# Mutating a minibinder against a Frankiaceae helicase

The target is a helicase from Frankiaceae, possibly a single domain of it.

Target sequence: MNNEPQIAAADRARRRERLEHSVQQLSDAQVQADEDEFRLGLAALREFSHNHGHTRVPDGQLDPSGFPLATWVAGQRVAHLEDRLPPARRSALERIPGWQWEPATQR

Starting binder sequence: QISSSELIKEFKKLIGRAEERLEMLSDSGKIVIAKALSSVMEELEEFEDDEDDLEDSLKELYNNLKIILKKLKKQ

Predicted starting complex, target first:
């Protein structure tokens, strides 16, 4: 007997499941990339602080490896202002010598 | 089971986050993200659904993924 509607539904369900799995794998990869990004940014900022004695990274400044340090730092400050920065990340940044959440003026 | 529309919305959100972060990815992060994006593109090429609105959304997603992968490979 003709089972074409049931076979089509099963095929759609299998394709849907594979797509959902691939989306989950992308989500997991992005979580890992986010952790790696913070580690790289923190290391670059630590190096900048060591070399310059402060953390006022000029706009457009790149780390020697090409990491967009100025953009990353600005992102951390915005996240803190918006209460989106996890406590562990806040603490790690605060341990960087010369770190300021609001570098409004030089003295 | 989530609806196809909800899955597509989550997908667009994940793709947008990947695009925003392209310049901050490490070399190893680029490889991992590119591999995951390629896997999603392969599944989208085989994906068919009876919903008319879904097909247009899938074409848009596929084109956005191609752009992101091109940018990742240039770096």
């Amino acid at each position: 007997m003709n089972n074409e509607p049931q076979i089509a539904a099963a095929d759609r369900a299998r394709r849907r499941e594979r797509l959902e799995h691939s989306v989950q794998q992308l989500s997991d990869a992005q979580v890992q990339a986010d952790e790696d990004e913070f580690r790289l940014g923190l290391a670059a900022l630590r190096e900048f602080s060591h070399n310059h004695g402060h953390t006022r990274v000029p706009d457009g400044q790149l780390d020697p490896s090409g990491f967009p340090l100025a953009t990353w730092v600005a992102g951390q400050r915005v996240a803190h202002l918006e209460d989106r920065l996890p406590p562990a990340r806040r603490s790690a940044l605060e341990r960087i010598p010369g770190w300021q959440w609001e570098p409004a003026t030089q003295r | 089971q989530i609806s196809s529309s909800e899955l597509i919305k989550e997908f667009k959100k994940l793709i947008g986050r990947a695009e925003e972060r392209l310049e901050m990815l490490s070399d190893s992060g680029k490889i991992v993200i590119a591999k995951a994006l390629s896997s999603v593109m392969e599944e989208l090429e085989e994906f068919e659904d009876d919903e008319d609105d879904l097909e247009d959304s899938l074409k848009e997603l596929y084109n956005n993924l191609k752009i992101i992968l091109k940018k990742l490979k240039k770096q």

All structures and binding effects described here were predicted by computer, not measured in a laboratory.

## Around the target's Arg12, Arg16 and Leu19

Against the starting design, L58F likely won on binding. Leu58, in the binder's third helix, had no consistent contact with the target, whereas Phe58 just reached the target's Leu19. The larger ring may have filled out the hydrophobic surface there, although so light a touch explained little. This mutant became the best design so far.

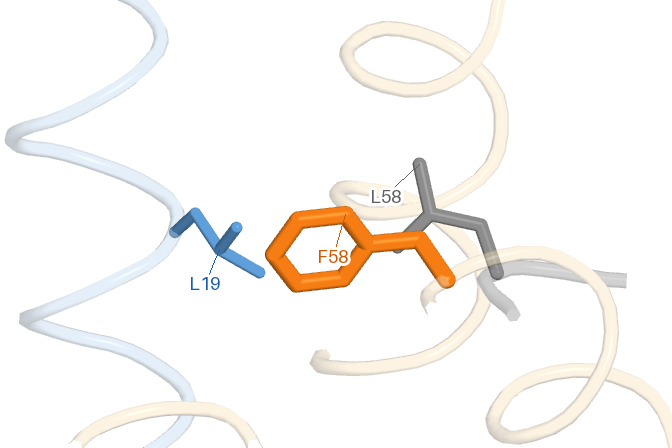
L58F near the target's Leu19, with the old side chain in gray, the new one in orange and target residues in blue. Dashes in these pictures mark polar contacts in a single prediction; a bond that most other predictions lack is treated as absent in the text.

With S4A, predicted binding went down. Ser4, at the start of the binder's first helix, had hydrogen-bonded to the target's Arg16, but alanine lacks the hydroxyl and only grazed it. A hydrogen bond gained between the binder's Ser39 and the target's Ser22 apparently did not compensate for the reduced contact. Ser4 was retained.

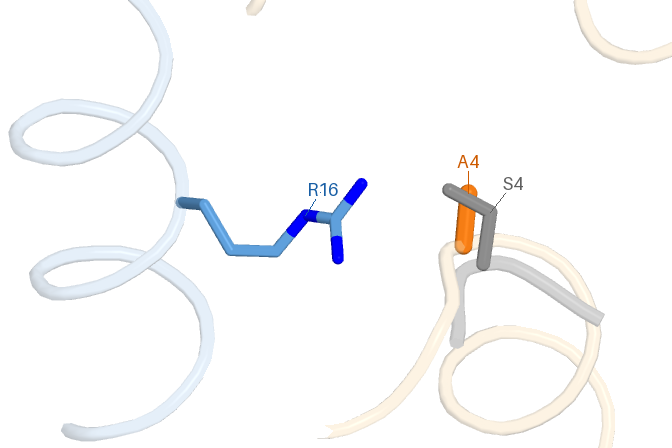
S4A beside the target's Arg16, with the old binder superimposed on the new pose.

When the binder underwent D50Y, its complex was expected to form about as readily. Asp50, in the loop after the second helix, had rested against the target's Arg12. Tyr50 found no lasting contact, but the binder's Asp49 moved against Arg12 and may have covered the loss. The mutation was not kept.

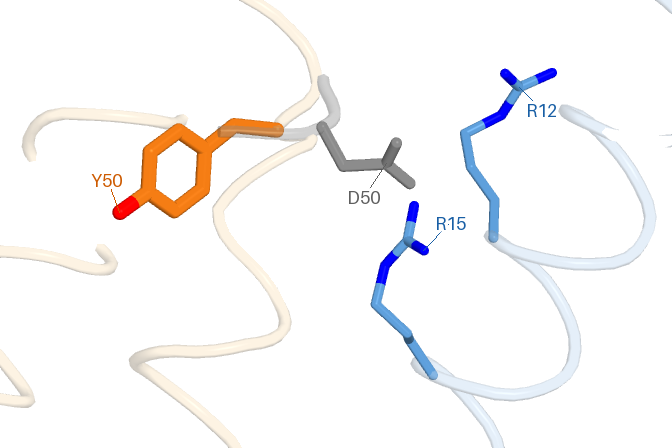
D50Y with the target's Arg12 and Arg15.

## Along the target's long helix

For A36L, the computed verdict was strongly unfavorable. Ala36, in the binder's second helix, had sat against the target's Leu26. The mutant could not be placed reliably on the target, so its contacts were unknown. Plausibly the helices approached too closely here to admit a leucine, even one facing another hydrophobic side chain. Alanine stayed.

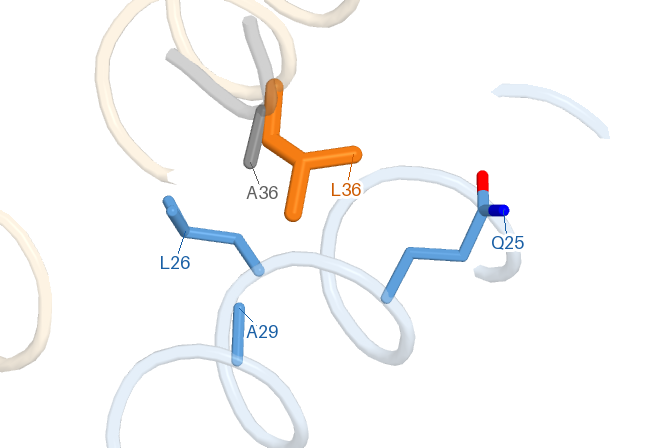
A36L with the target's Gln25, Leu26 and Ala29.

Q1S made for an essentially unchanged binder in the predictions. Gln1, at the binder's N-terminus, had brushed the target's Arg16 and Glu20, while Ser1 brushed only Glu20. The binder's Arg21 also gained contact with the target's Gln30. Such a marginal terminal residue probably had little to lose, and the mutation was set aside.

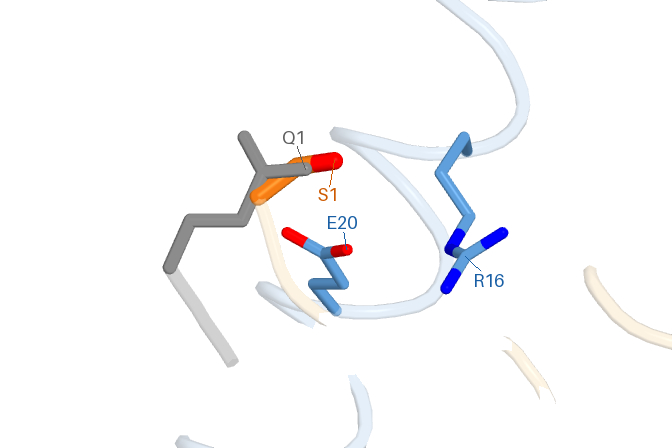
Q1S near the target's Arg16 and Glu20.

F11A likely beat the best design so far on binding. Phe11, in the first helix, had pressed against the target's Val23. Ala11 touched it only lightly, and a backbone hydrogen bond between the binder's Ala18 and the target's Gln30 disappeared. These losses did not explain the gain, though removing a bulky ring might have let the helices settle more comfortably. L58F+F11A became the best design so far.

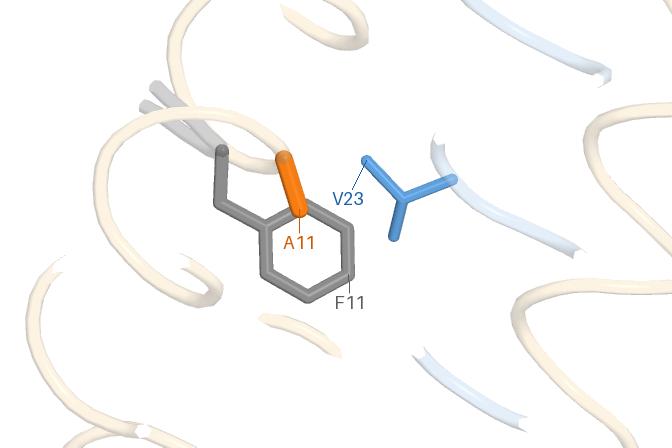
F11A opposite the target's Val23.

With E10F, modelled binding fell. Glu10, in the first helix, had only skimmed the target's Val23, and Phe10 lay firmly against it. The binder's Leu7 also gained contact with the target's Arg16, while the binder's Ala18 settled against the target's Gln30 and recovered its hydrogen bond. The added contacts did not account for the decline, but alongside F11A they suggested that aromatic bulk near Val23 was unhelpful. Glu10 stayed.

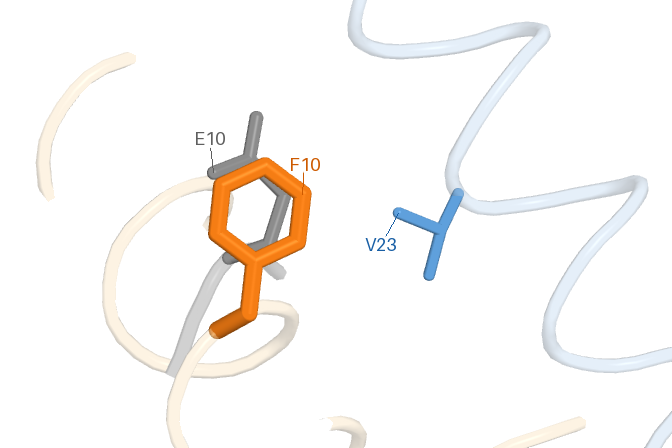
E10F beside the target's Val23.

After F47L, the complex was predicted to form about as readily as before. Phe47, in the second helix, had covered the target's Arg15, Arg16 and Leu19, while Leu47 kept only Arg15. Arginine's hydrocarbon stem can support either nonpolar side chain, and the ring's wider reach seemed dispensable. With no gain, the mutation was not adopted.

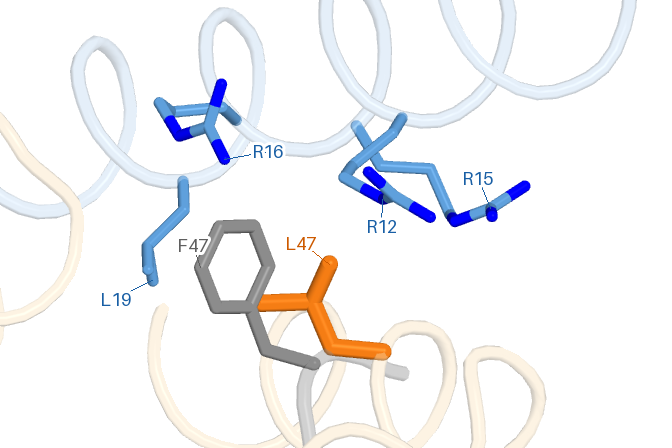
F47L among the target's Arg12, Arg15, Arg16 and Leu19.

For L44Q, the predicted verdict was unfavorable. Leu44, in the second helix, had nestled against the target's Leu19, which Gln44 scarcely reached. A leucine side chain offers a polar amide no hydrogen-bonding partner, so the loss of hydrophobic contact probably caused the decline. The binder's Ser39 again bonded to the target's Ser22 without rescuing the mutant. Leu44 was kept.

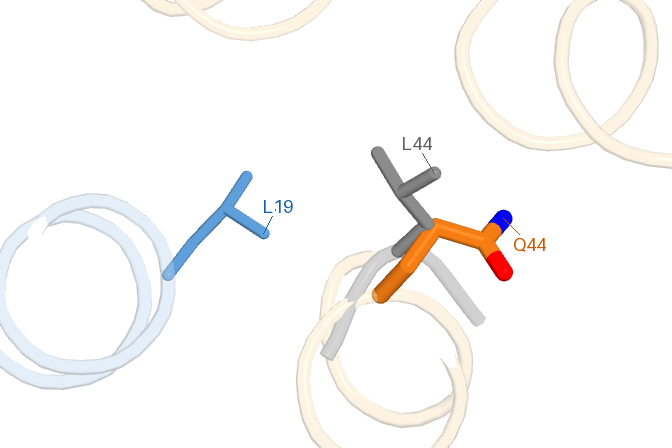
L44Q facing the target's Leu19.

## The target's patch around Pro68 and Trp72

M24F made for a far better binder in the predictions. Met24, in the first helix, had lain against the target's Glu37, Pro68, Thr71 and Trp72. Phe24 kept all of these and added the target's Phe67. A flat, rigid ring probably suited this patch of proline and aromatic side chains better than flexible methionine did.

The surrounding contacts shifted too. The binder's Arg17 gained contact with the target's Gln30 and a salt bridge to its Asp34, while the binder's Glu23 met the target's Pro68. In exchange, the binder's Arg21 lost its bridge to Asp34, and its Leu14 and Ile33 lost, respectively, a backbone hydrogen bond and a packing contact with Gln30. L58F+F11A+M24F became the best design so far.

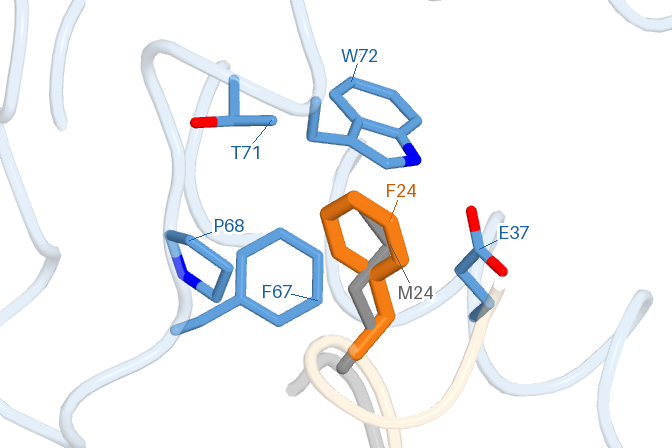
M24F among the target's Glu37, Phe67, Pro68, Thr71 and Trp72.

Against that design, F24R likely lost on binding by a wide margin. Arg24 formed a salt bridge with the target's Glu37 and still touched its Pro68, but gave up Phe67, Thr71 and Trp72. The contacts recently gained by the binder's Arg17 and Glu23 also vanished, although its Leu7, Leu14 and Arg21 picked up others. A charge pair was apparently a poor trade for covering the largely hydrophobic patch, so Phe24 remained.

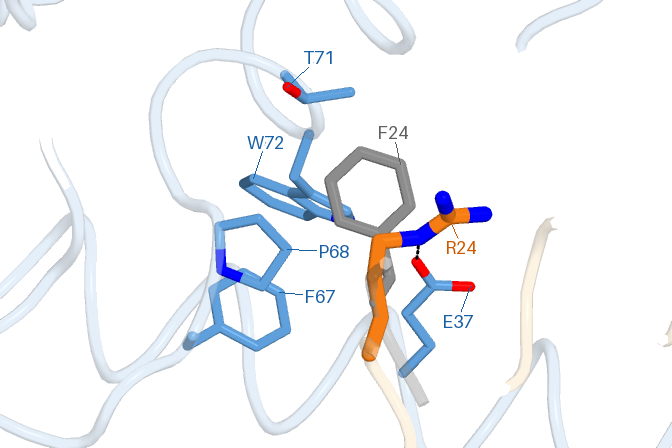
F24R with the target's Glu37, Phe67, Pro68, Thr71 and Trp72.

## The binder's N-terminus and first helix

With S4M, computed binding stayed about level. In the best design so far, Ser4 no longer hydrogen-bonded to the target's Arg16 and merely grazed it. Met4 lay along that arginine, giving fuller contact but no evident benefit. Unlike the earlier S4A, this mutation had no hydrogen bond to lose. It was not carried forward.

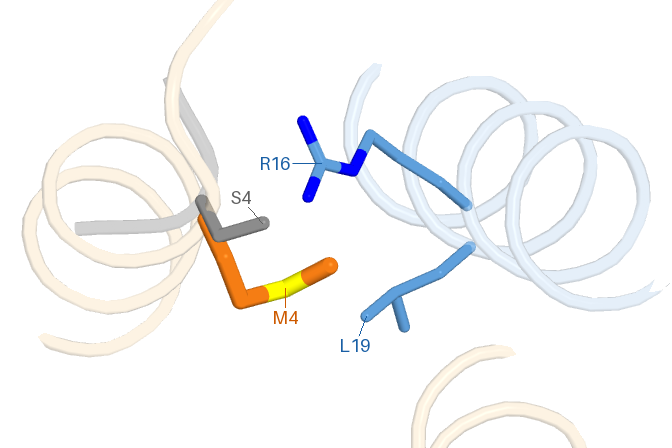
S4M near the target's Arg16 and Leu19.

When the binder underwent A18L, the complex was expected to form about as readily. Ala18, in the first helix, had made only glancing contact with the target's Gln30, and Leu18 leaned fully against it. However, the binder's Ile2 lost its backbone hydrogen bond to the target's Arg16, and the binder's Ile33 left the target's Ala33. Gain and losses may have cancelled, and alanine stayed.

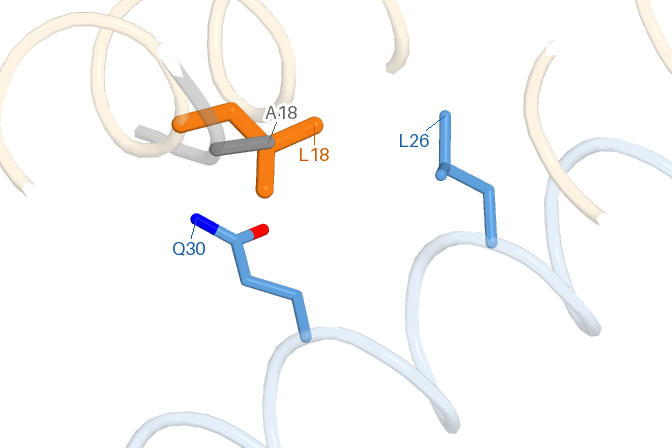
A18L with the target's Leu26 and Gln30.

For I2M, the modelled verdict was neutral. In the binder's N-terminal loop, Ile2 and Met2 each made a backbone hydrogen bond to the target's Arg16. Such a bond does not directly involve the binder's side chain, which probably explained the tolerance. The binder's Glu10 also moved against the target's Val23, to no clear effect. Ile2 was retained.

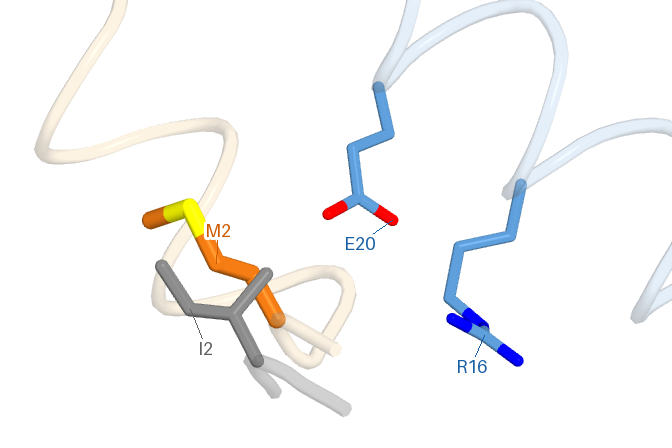
I2M near the target's Arg16 and Glu20.

S4P left the binder about unchanged in predicted affinity. Pro4 rested against the target's Arg16 more fully than serine had, while the binder's Asp50 lost contact with the target's Arg12. Proline is often tolerated at the start of a helix, where its missing backbone NH costs little. Like methionine, it offered no advantage, so Ser4 stayed.

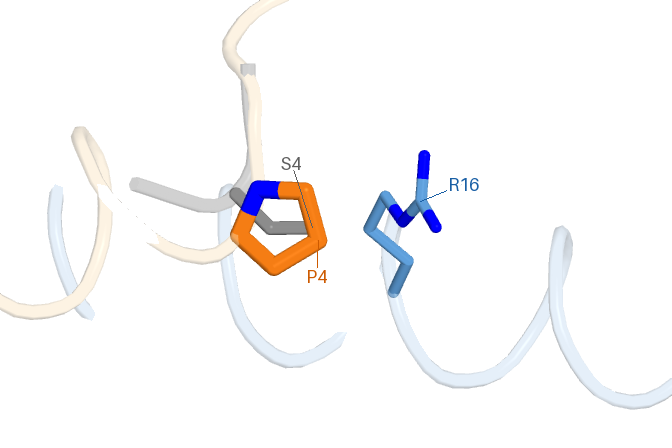
S4P beside the target's Arg16.

Against the best design so far, R21D likely lost on binding. Arg21, in the first helix, had formed a salt bridge with the target's Glu37. Asp21 instead placed a negative charge near that glutamate, probably turning attraction into repulsion. The binder's Arg17 also lost contact with the target's Gln30, while the binder's Glu10 gained contact with the target's Val23. The mutation was discarded.

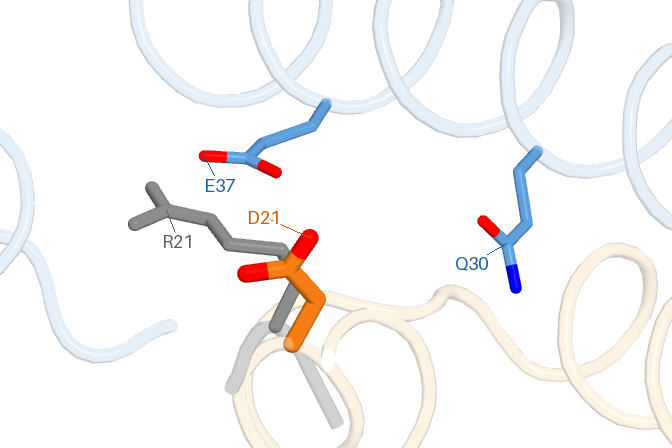
R21D with the target's Gln30 and Glu37.

## What the predictions favor

The best design overall was L58F+F11A+M24F. It was predicted to bind far better than the starting design, and its interface was modelled with confidence.

Final binder sequence: QISSSELIKEAKKLIGRAEERLEFLSDSGKIVIAKALSSVMEELEEFEDDEDDLEDSFKELYNNLKIILKKLKKQ

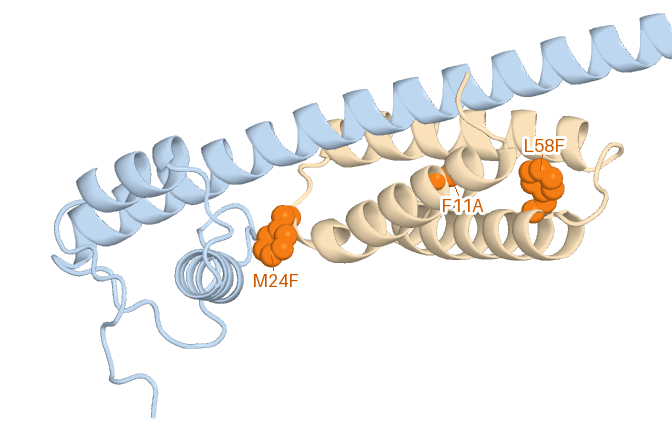
The whole final complex, with the target in pale blue, the binder in pale orange and the side chains that differ from the start as orange spheres.

The predictions most clearly favored an aromatic ring at binder position 24, covering the target's Phe67, Pro68, Thr71 and Trp72. Nearby, they favored a positive charge at binder position 21, opposite the target's Glu37. The binder's Arg17 paired with the target's Asp34, and its Glu43, Glu46 and Asp50 paired with the target's Arg18 or Arg15, although those bridges were not tested in isolation.

Along the target's Leu19, Val23 and Leu26, the models favored nonpolar side chains of suitable size: leucine at binder position 44, alanine at 11 and 36, and phenylalanine at 58. The binder's Leu7, Leu14, Ile33, Leu37 and Val40 completed this face but were never varied. Binder positions 1, 2, 18, 47 and 50 tolerated the substitutions tried. Position 4 accepted methionine or proline, though alanine fared worse when it displaced a hydrogen bond.

The changes to avoid, according to the predictions, were above all arginine at binder position 24 and added bulk at 36, followed by a negative charge at 21, a polar side chain at 44 and aromatic rings at 10 or 11.